Designing a helical minibinder against a PemK/MazF family toxin

The target is a PemK/MazF family toxin from a type II toxin-antitoxin system of Bacteroidota.

Target sequence: MYKQGDIVVVKFPFTDGSEFKKRPALVISNDLVNKTGDLLIVQITSKKHEDKLSVTINDNDCLLNLPLRSYIRVHKIFTVNQNLILSKITVLNSKPFGIISKKITELLEVMPVK

Starting binder, 77 residues: SAKEKLKEPMDTVMFYVAMAQQQDIPDAKDVIKFAEKEFEKVKKMVKNGELTKKTAKKEIKILKKLLKELKEIIKNQ

Here is the predicted structure of the unmutated complex.
């Protein structure tokens, strides 16, 4: 089925409730989640943002290059059922995936709060 | 099979649609041109006898729908 590192197009039902949108995404969850039939994904976009929450997908970061310049939005994390995957486009290689995993983990670092 | 031969063109155009649906995409005119080139590859496969319209009918219909959807999304941006 689908697994960590897969770059997919997802049927996204939250847009206006009357129809679905297609969204490109990276599967970030490992088999602990994936075996349940759910996936954790992060959004992929072609728009460059100046908020330090984007990671560029470079040439040769994927098994097959993406046809558009693409950015991973590391804070745009969603749960979707595997039935919502429309297609698998390519796979992100392990080294660039490791960079993404680290950046997502950094977003969850405990802040000092009193 | 027709599904296997058409997978790459289908995936490419679907990825373009997904990107376009998020917001204005850079180089929108080039994206339409690239998507049309994928459809031209399919037409050549039929003309050369690698596929028949009968065996690829469903996939060609889906690809045409995706291309139309892409053009509509970009036109409305």
């Amino acid at each position: 089925m689908y697994k960590q590192g897969d770059i997919v197009v997802v049927k996204f039902p939250f847009t206006d409730g009357s129809e679905f949108k297609k969204r490109p995404a990276l599967v970030i969850s490992n088999d602990l989640v994936n075996k349940t039939g759910d996936l954790l994904i992060v959004q992929i976009t072609s728009k460059k943002h100046e908020d330090k929450l984007s990671v560029t997908i470079n040439d040769n970061d994927c098994l097959l290059n993406l046809p558009l310049r693409s950015y991973i939005r590391v804070h745009k994390i969603f749960t979707v059922n595997q039935n919502l995957i429309l297609s698998k486009i390519t796979v992100l290689n392990s080294k660039p995936f490791g960079i993404i995993s680290k950046k997502i983990t950094e977003l969850l670092e405990v802040m000092p709060v009193k | 099979s027709a599904k296997e031969k058409l997978k790459e063109p289908m995936d490419t155009v679907m990825f373009y649609v997904a990107m376009a649906q998020q917001q204005d995409i850079p180089d929108a005119k080039d994206v339409i041109k690239f998507a049309e080139k994928e459809f031209e590859k399919v037409k050549k496969m039929v003309k050369n006898g690698e596929l028949t319209k009968k065996t690829a009918k469903k996939e060609i219909k889906i690809l045409k729908k995706l291309l139309k959807e892409l053009k509509e999304i970009i036109k409305n941006q």

The target's site combines strand residues, including Val9, Lys21 to Pro24, Gln43 to Thr45 and Ser87 to Ile89, with loops carrying Ser46, Lys47, Leu64 to Leu68 and Ser70. The binder meets it mainly through its first helix.

All structures and outcomes here are computed predictions, not laboratory measurements. Each mutant is made from and compared with the reference, the best design so far, which at first is the starting binder. Substitutions are always in the binder.

1. Problem: Phe15, in the first helix, rests against target Pro24, Leu66, Pro67 and Ile89, while loop residue Ile25 grazes target Ser46. Do Phe15 to Leu and Ile25 to Val reduce predicted affinity? Solution: Yes, they reduce it. Leu15 keeps Pro24 and Pro67 but loses Leu66 and Ile89, and binder Ala18 parts from target Val9. Leucine probably fills this hydrophobic patch less well, though Val25 may share the blame.

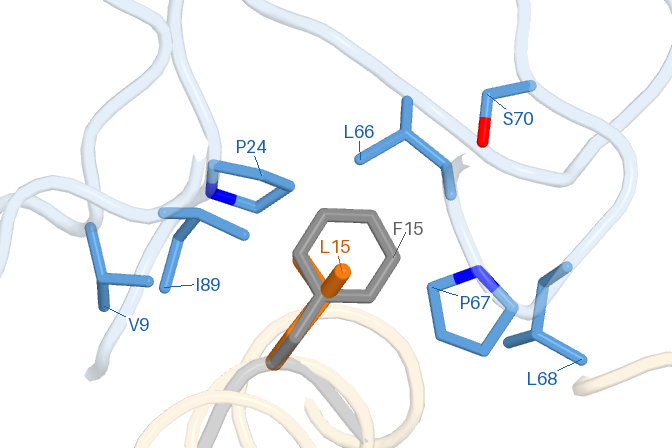
Phe15 to Leu, with the old side chain gray, the new one orange and target residues, including Pro24, Leu66, Pro67 and Ile89, blue. These views use one predicted model apiece and draw its polar contacts as dashes; only those that persist from model to model count as bonds in the text.

2. Problem: In the first helix, Ala18 nestles among target Val9, Lys22, Arg23 and Pro24, and Gln22 hydrogen-bonds to target Gln43, Thr45 and the Ile44 backbone. What word describes the predicted binding consequence of Ala18 to Trp with Gln22 to Ser? Solution: Decline, and a large one. The binder can no longer be placed reliably. Tryptophan may be too bulky for alanine's niche, and serine too short for glutamine's bonds.

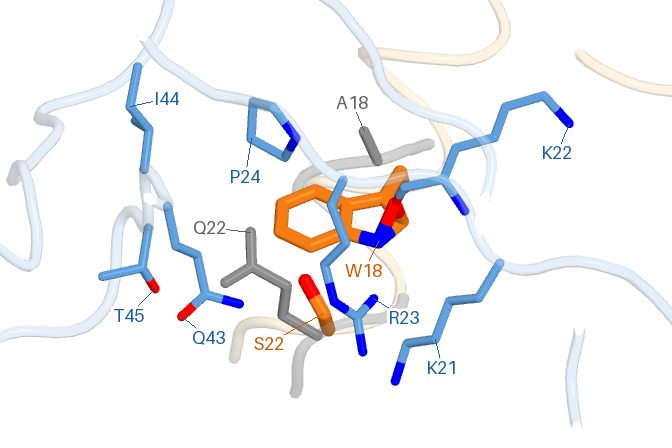
Ala18 to Trp and Gln22 to Ser, with target Lys21 to Pro24 and Gln43 to Thr45.

3. Problem: Glu8 in the first helix and Glu36 in the second have no lasting target contact. With Glu8 to Arg and Glu36 to Asp, would the binder lose grip? Solution: No, its predicted grip would tighten, and this mutant becomes the reference. Arg8 lies against target Leu64 and hydrogen-bonds to the Asn65 backbone, while Asp36 has no partner in this model. Arginine's reach may help, but neither substitution is tested alone.

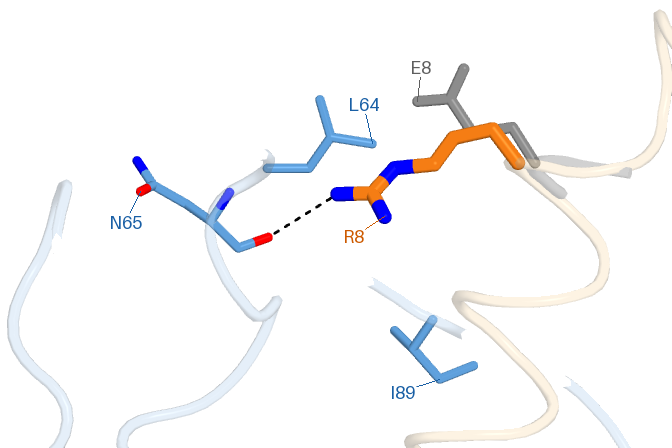
Glu8 to Arg, with target Leu64, Asn65 and Ile89.

4. Problem: Phe15 occupies its hydrophobic patch, and nearby Val17 leans on target Lys22. Do Phe15 to Leu and Val17 to Glu reduce predicted affinity? Solution: Yes, sharply. No dependable bound arrangement emerges, so there are no contacts to read. Both mutants with Leu15 fare badly, and replacing valine's nonpolar surface with a charge may compound the harm, even beside a lysine.

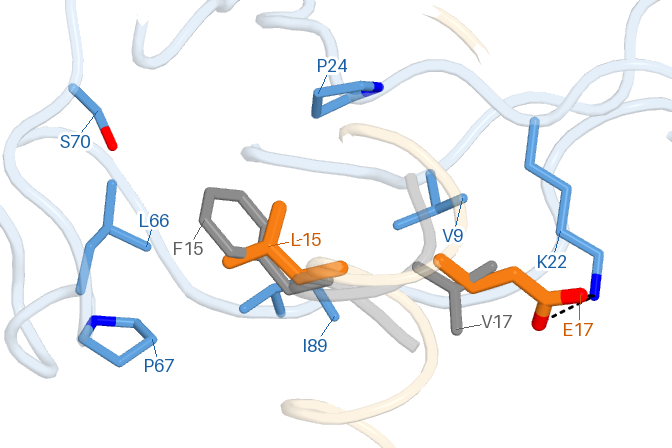
Phe15 to Leu and Val17 to Glu, with target Lys22, Pro24, Leu66, Pro67 and Ile89.

5. Problem: Thr12, in the first helix, touches target Pro67, while Phe34, in the second, makes no regular contact. Would Thr12 to Asn with Phe34 to Lys loosen the grip? Solution: No, the modelled grip would tighten, and both are carried forward. Asn12 still touches Pro67, and Lys34 stays off the target. Binder Tyr16 gains a hydrogen bond to the target Pro67 backbone, binder Gln23 bonds to target Ser46, and binder Asp24 pairs with target Lys21. Binder Gln22 loses some packing, and binder Glu69 its salt bridge to target Lys22. The gain may reflect a resettled interface.

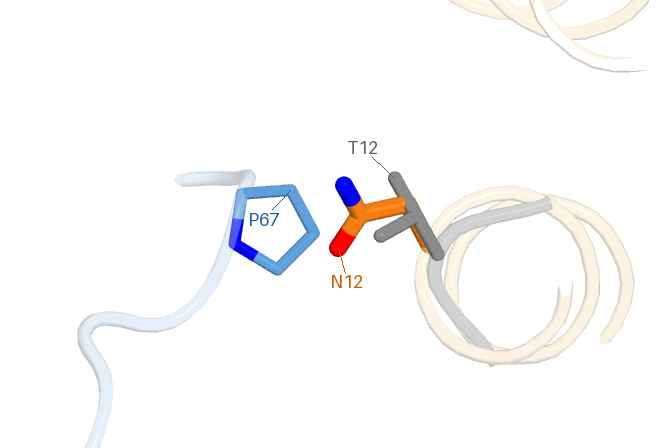
Thr12 to Asn, with target Pro67.

6. Problem: Tyr16, in the first helix, covers target Pro67 and Leu68 and bonds to the Pro67 backbone. What is the predicted effect of Tyr16 to Leu on binding? Solution: Improvement. This mutant is the new reference. Leu16 gives up the bond but still meets both residues. Binder Gln22 now reaches target Pro24 and binder Lys71 reaches target Pro67, while some other contacts lapse, including binder Lys7's bond to the target Lys88 backbone. A compact aliphatic side chain seems to suit this nonpolar loop better than a ring.

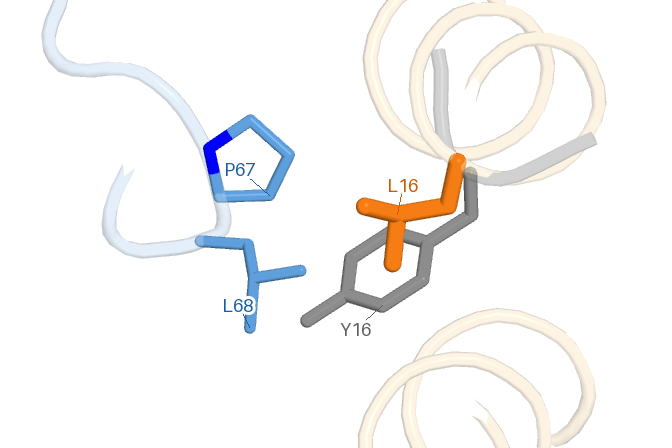
Tyr16 to Leu, with target Pro67 and Leu68.

7. Problem: Arg8 engages target Leu64 and Asn65, and Leu16 meets target Pro67 and Leu68. Do Arg8 to Leu and Leu16 to Arg reduce predicted affinity? Solution: Yes, greatly. Leu8 finds no steady partner. Arg16 keeps both loop contacts and bonds to the Pro67 backbone, but binder Gln22 loses its bond to target Gln43. A charge against the nonpolar loop is plausibly costly, though the two substitutions cannot be separated.

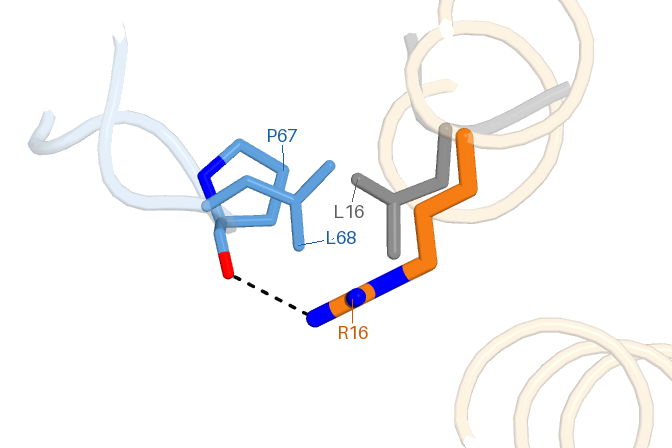
Leu16 to Arg, with target Pro67 and Leu68.

8. Problem: Gln21, late in the first helix, lies along target Lys21 and Lys22 and hydrogen-bonds to the latter's backbone. What word sums up the predicted binding consequence of Gln21 to Met? Solution: None. The result is about level, so the reference stays. Met21 touches both lysines without the bond, suggesting that contact with their long side chains is enough here.

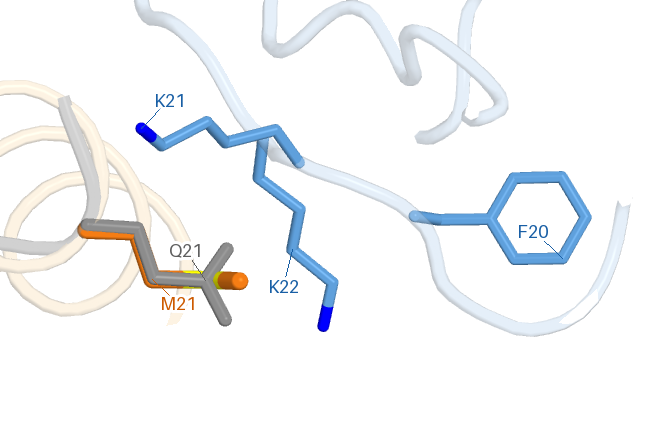
Gln21 to Met, with target Phe20, Lys21 and Lys22.

9. Problem: Gln22 touches target Pro24 and bonds to target Gln43 and the Ile44 backbone, while Leu67, in the third helix, brushes target Pro67. With Gln22 to Glu and Leu67 to Lys, would the binder lose grip? Solution: Yes, its predicted grip would loosen. Glu22 switches to a salt bridge with target Arg23 and a hydrogen bond with Thr45, and Lys67 makes no lasting contact. The reference's salt bridges from binder Asp24 and Asp36 to target Lys21 and Lys22 disappear. Glutamate cannot donate hydrogen bonds as glutamine does, which may explain the switch, but Lys67 could also contribute.

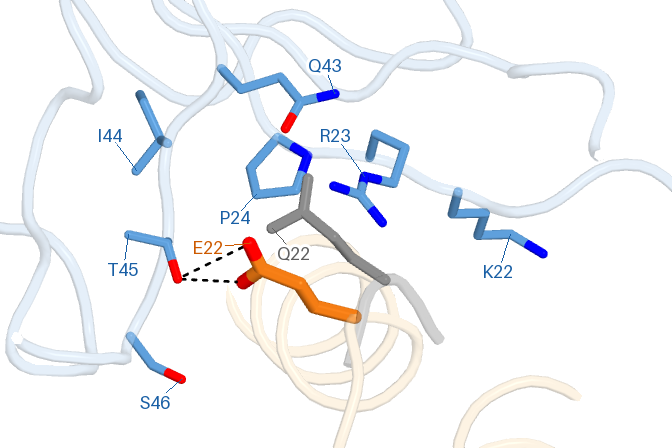
Gln22 to Glu, with target Arg23, Pro24, Gln43, Ile44 and Thr45.

10. Problem: Arg8 contacts target Leu64 and the Asn65 backbone, and Lys71, in the third helix, rests on target Pro67. Do Arg8 to Ile and Lys71 to Ile reduce predicted affinity? Solution: No, they leave it about as is, and neither is kept. Ile8 retains Leu64 without the hydrogen bond, and Ile71 only skims target Pro67 and Leu68. Arginine's bond appears dispensable in this pairing.

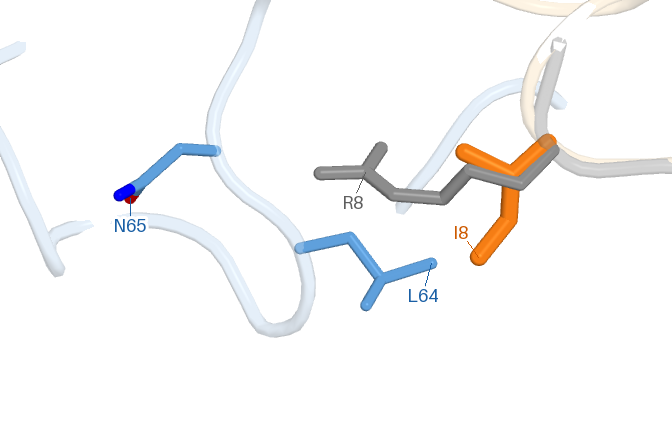
Arg8 to Ile, with target Leu64 and Asn65.

11. Problem: Phe15 now contacts target Pro24, Ile44, Leu66, Pro67 and Ile89, and Gln22 bonds to target Gln43 and Ile44. What change in binding is predicted for Phe15 to Ile with Gln22 to Asp? Solution: None, or nearly so, and the reference stands. Ile15 retains Pro24, Pro67 and Ile89. Asp22 keeps the Gln43 bond and adds a salt bridge to target Arg23. Holding Ile89 and Gln43 may distinguish this pair from Leu15 and Glu22, although one substitution could be offsetting the other.

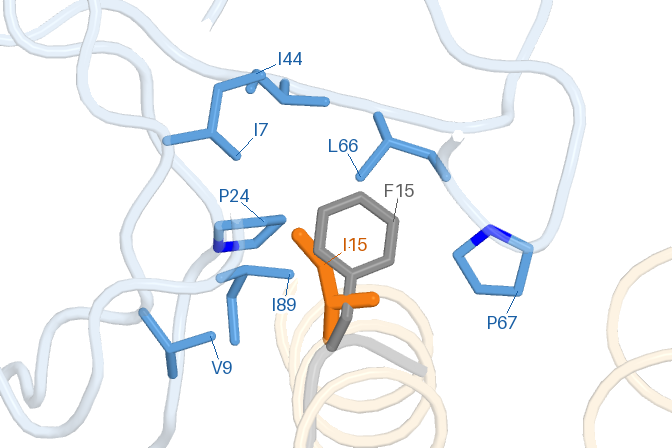
Phe15 to Ile, with target Pro24, Ile44, Leu66, Pro67 and Ile89.

12. Problem: Phe15 spans the hydrophobic patch between target Pro24, Pro67 and Ile89. Would Phe15 to Tyr cost the binder grip? Solution: No, its expected grip stays about the same, and phenylalanine is retained. Tyr15 loses target Ile44, keeps the other contacts and hydrogen-bonds to target Ser70. The ring probably does the same job, with serine accommodating the added hydroxyl.

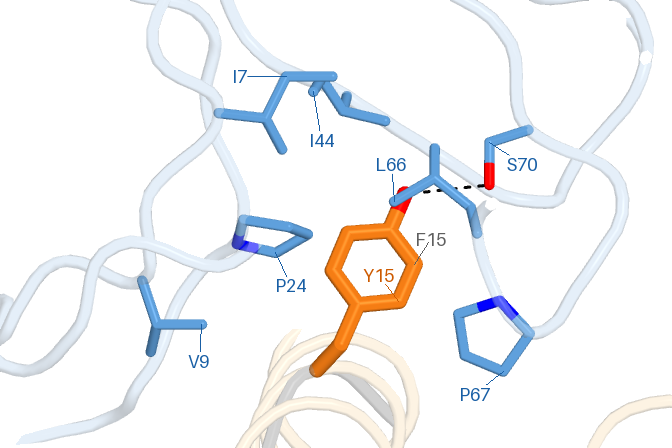
Phe15 to Tyr, with target Pro24, Ile44, Leu66, Pro67 and Ser70.

13. Problem: Arg8 reaches target Leu64 and Asn65, and Asn12 touches target Pro67. Do Arg8 to Lys and Asn12 to Tyr reduce predicted affinity? Solution: No, they leave it much as it is, and the reference is unchanged. Lys8 has no stable partner, but Tyr12 bonds to the Asn65 backbone and lies against target Pro67 and Ile89. Tyrosine may supply what is lost one helical turn away.

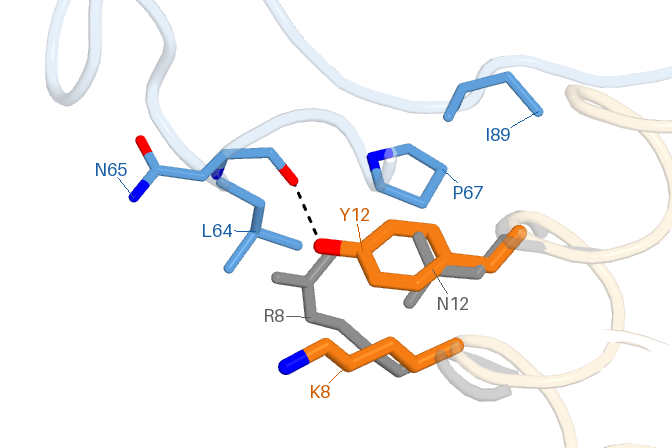
Asn12 to Tyr and Arg8 to Lys, with target Leu64, Asn65, Pro67 and Ile89.

14. Problem: Leu16 sits against target Pro67 and Leu68, and binder Leu67 grazes the same proline. What word describes the predicted binding consequence of Leu16 to His with Leu67 to Gln? Solution: Decline, by a wide margin. His16 still meets both loop residues, Gln67 has no regular contact, and binder Gln22 loses target Pro24 and Gln43. The resemblance to the Arg16 mutant suggests that polarity here unsettles the helix, though Gln67 may add to the damage.

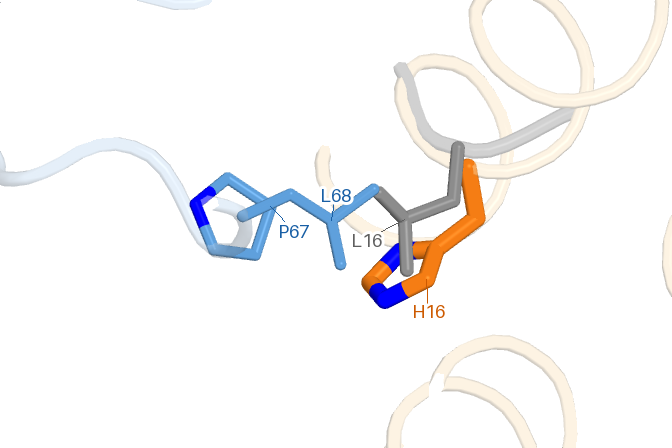
Leu16 to His, with target Pro67 and Leu68.

15. Problem: Asn12 rests against target Pro67. If Asn12 to Glu were made, would the binder lose grip? Solution: No, its computed grip stays roughly the same, and asparagine remains. Glu12 keeps the proline contact, and binder Arg8 gains a bond to the target Ile89 backbone. This position appears to tolerate changes in both size and charge.

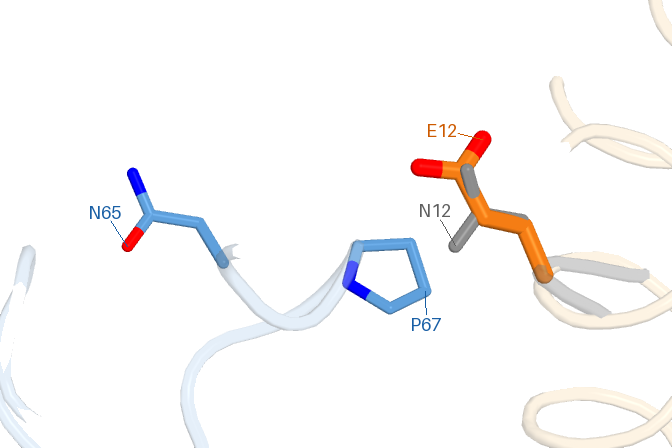
Asn12 to Glu, with target Asn65 and Pro67.

16. Problem: Lys7, early in the first helix, only brushes target Lys88 in the reference. Does Lys7 to Glu reduce predicted affinity? Solution: No, it leaves it about as is, and is not adopted. Glu7 forms no lasting contact, while binder Arg8 again bonds to the target Ile89 backbone. The position is probably too peripheral for a charge reversal to matter.

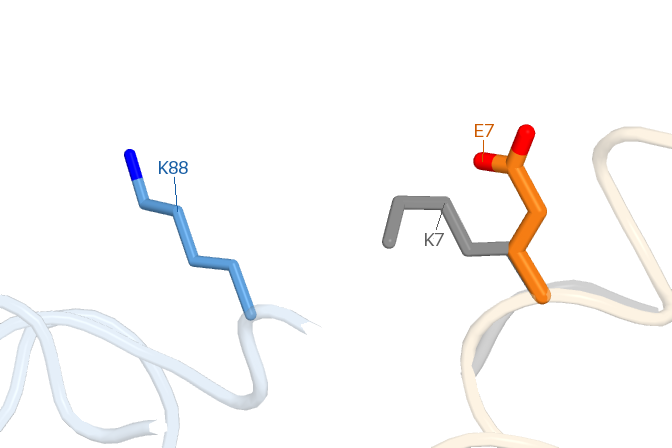
Lys7 to Glu, with target Lys88.

The best design overall is mutant 6, which is predicted to bind far better than the start, with a confidently modelled interface. It carries Glu8 to Arg, Thr12 to Asn, Tyr16 to Leu, Phe34 to Lys and Glu36 to Asp.

Final sequence: SAKEKLKRPMDNVMFLVAMAQQQDIPDAKDVIKKADKEFEKVKKMVKNGELTKKTAKKEIKILKKLLKELKEIIKNQ

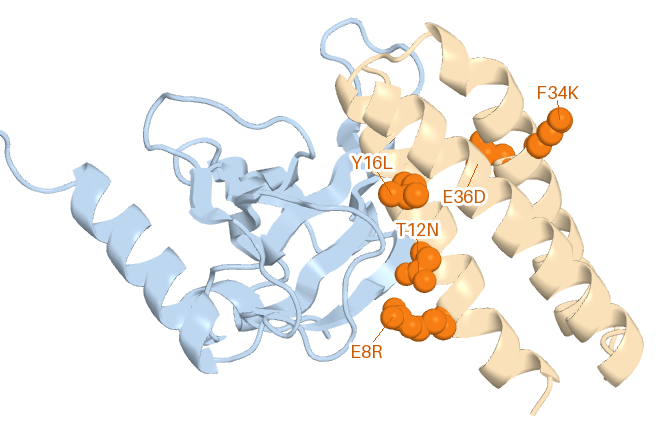
The whole final complex, with the target pale blue, the binder pale orange and side chains that differ from the start as orange spheres.

The predictions favor a first helix with a hydrophobic center and polar flanks. Binder position 15 suits Phe or Tyr against target Pro24, Leu66, Pro67 and Ile89, with Ile tolerated alongside Asp22. Position 16 favors Leu against target Pro67 and Leu68, the only gain traced to a single substitution. Position 18 probably needs to stay small, and position 22 does best when it bonds to target Gln43, as Gln and Asp do. Binder Asp11, Met14, Met19 and Gln23 also line the interface but are never varied, while Asp24 and Asp36 pair with target Lys21 and Lys22.

Binder positions 7, 12 and 21 allow more freedom, as does 8 in some pairings. The predictions argue against Leu15, Arg16 or His16, Glu17, Trp18, Ser22 or Glu22, and polar replacements for binder Leu67, although each of these is seen only alongside a second substitution.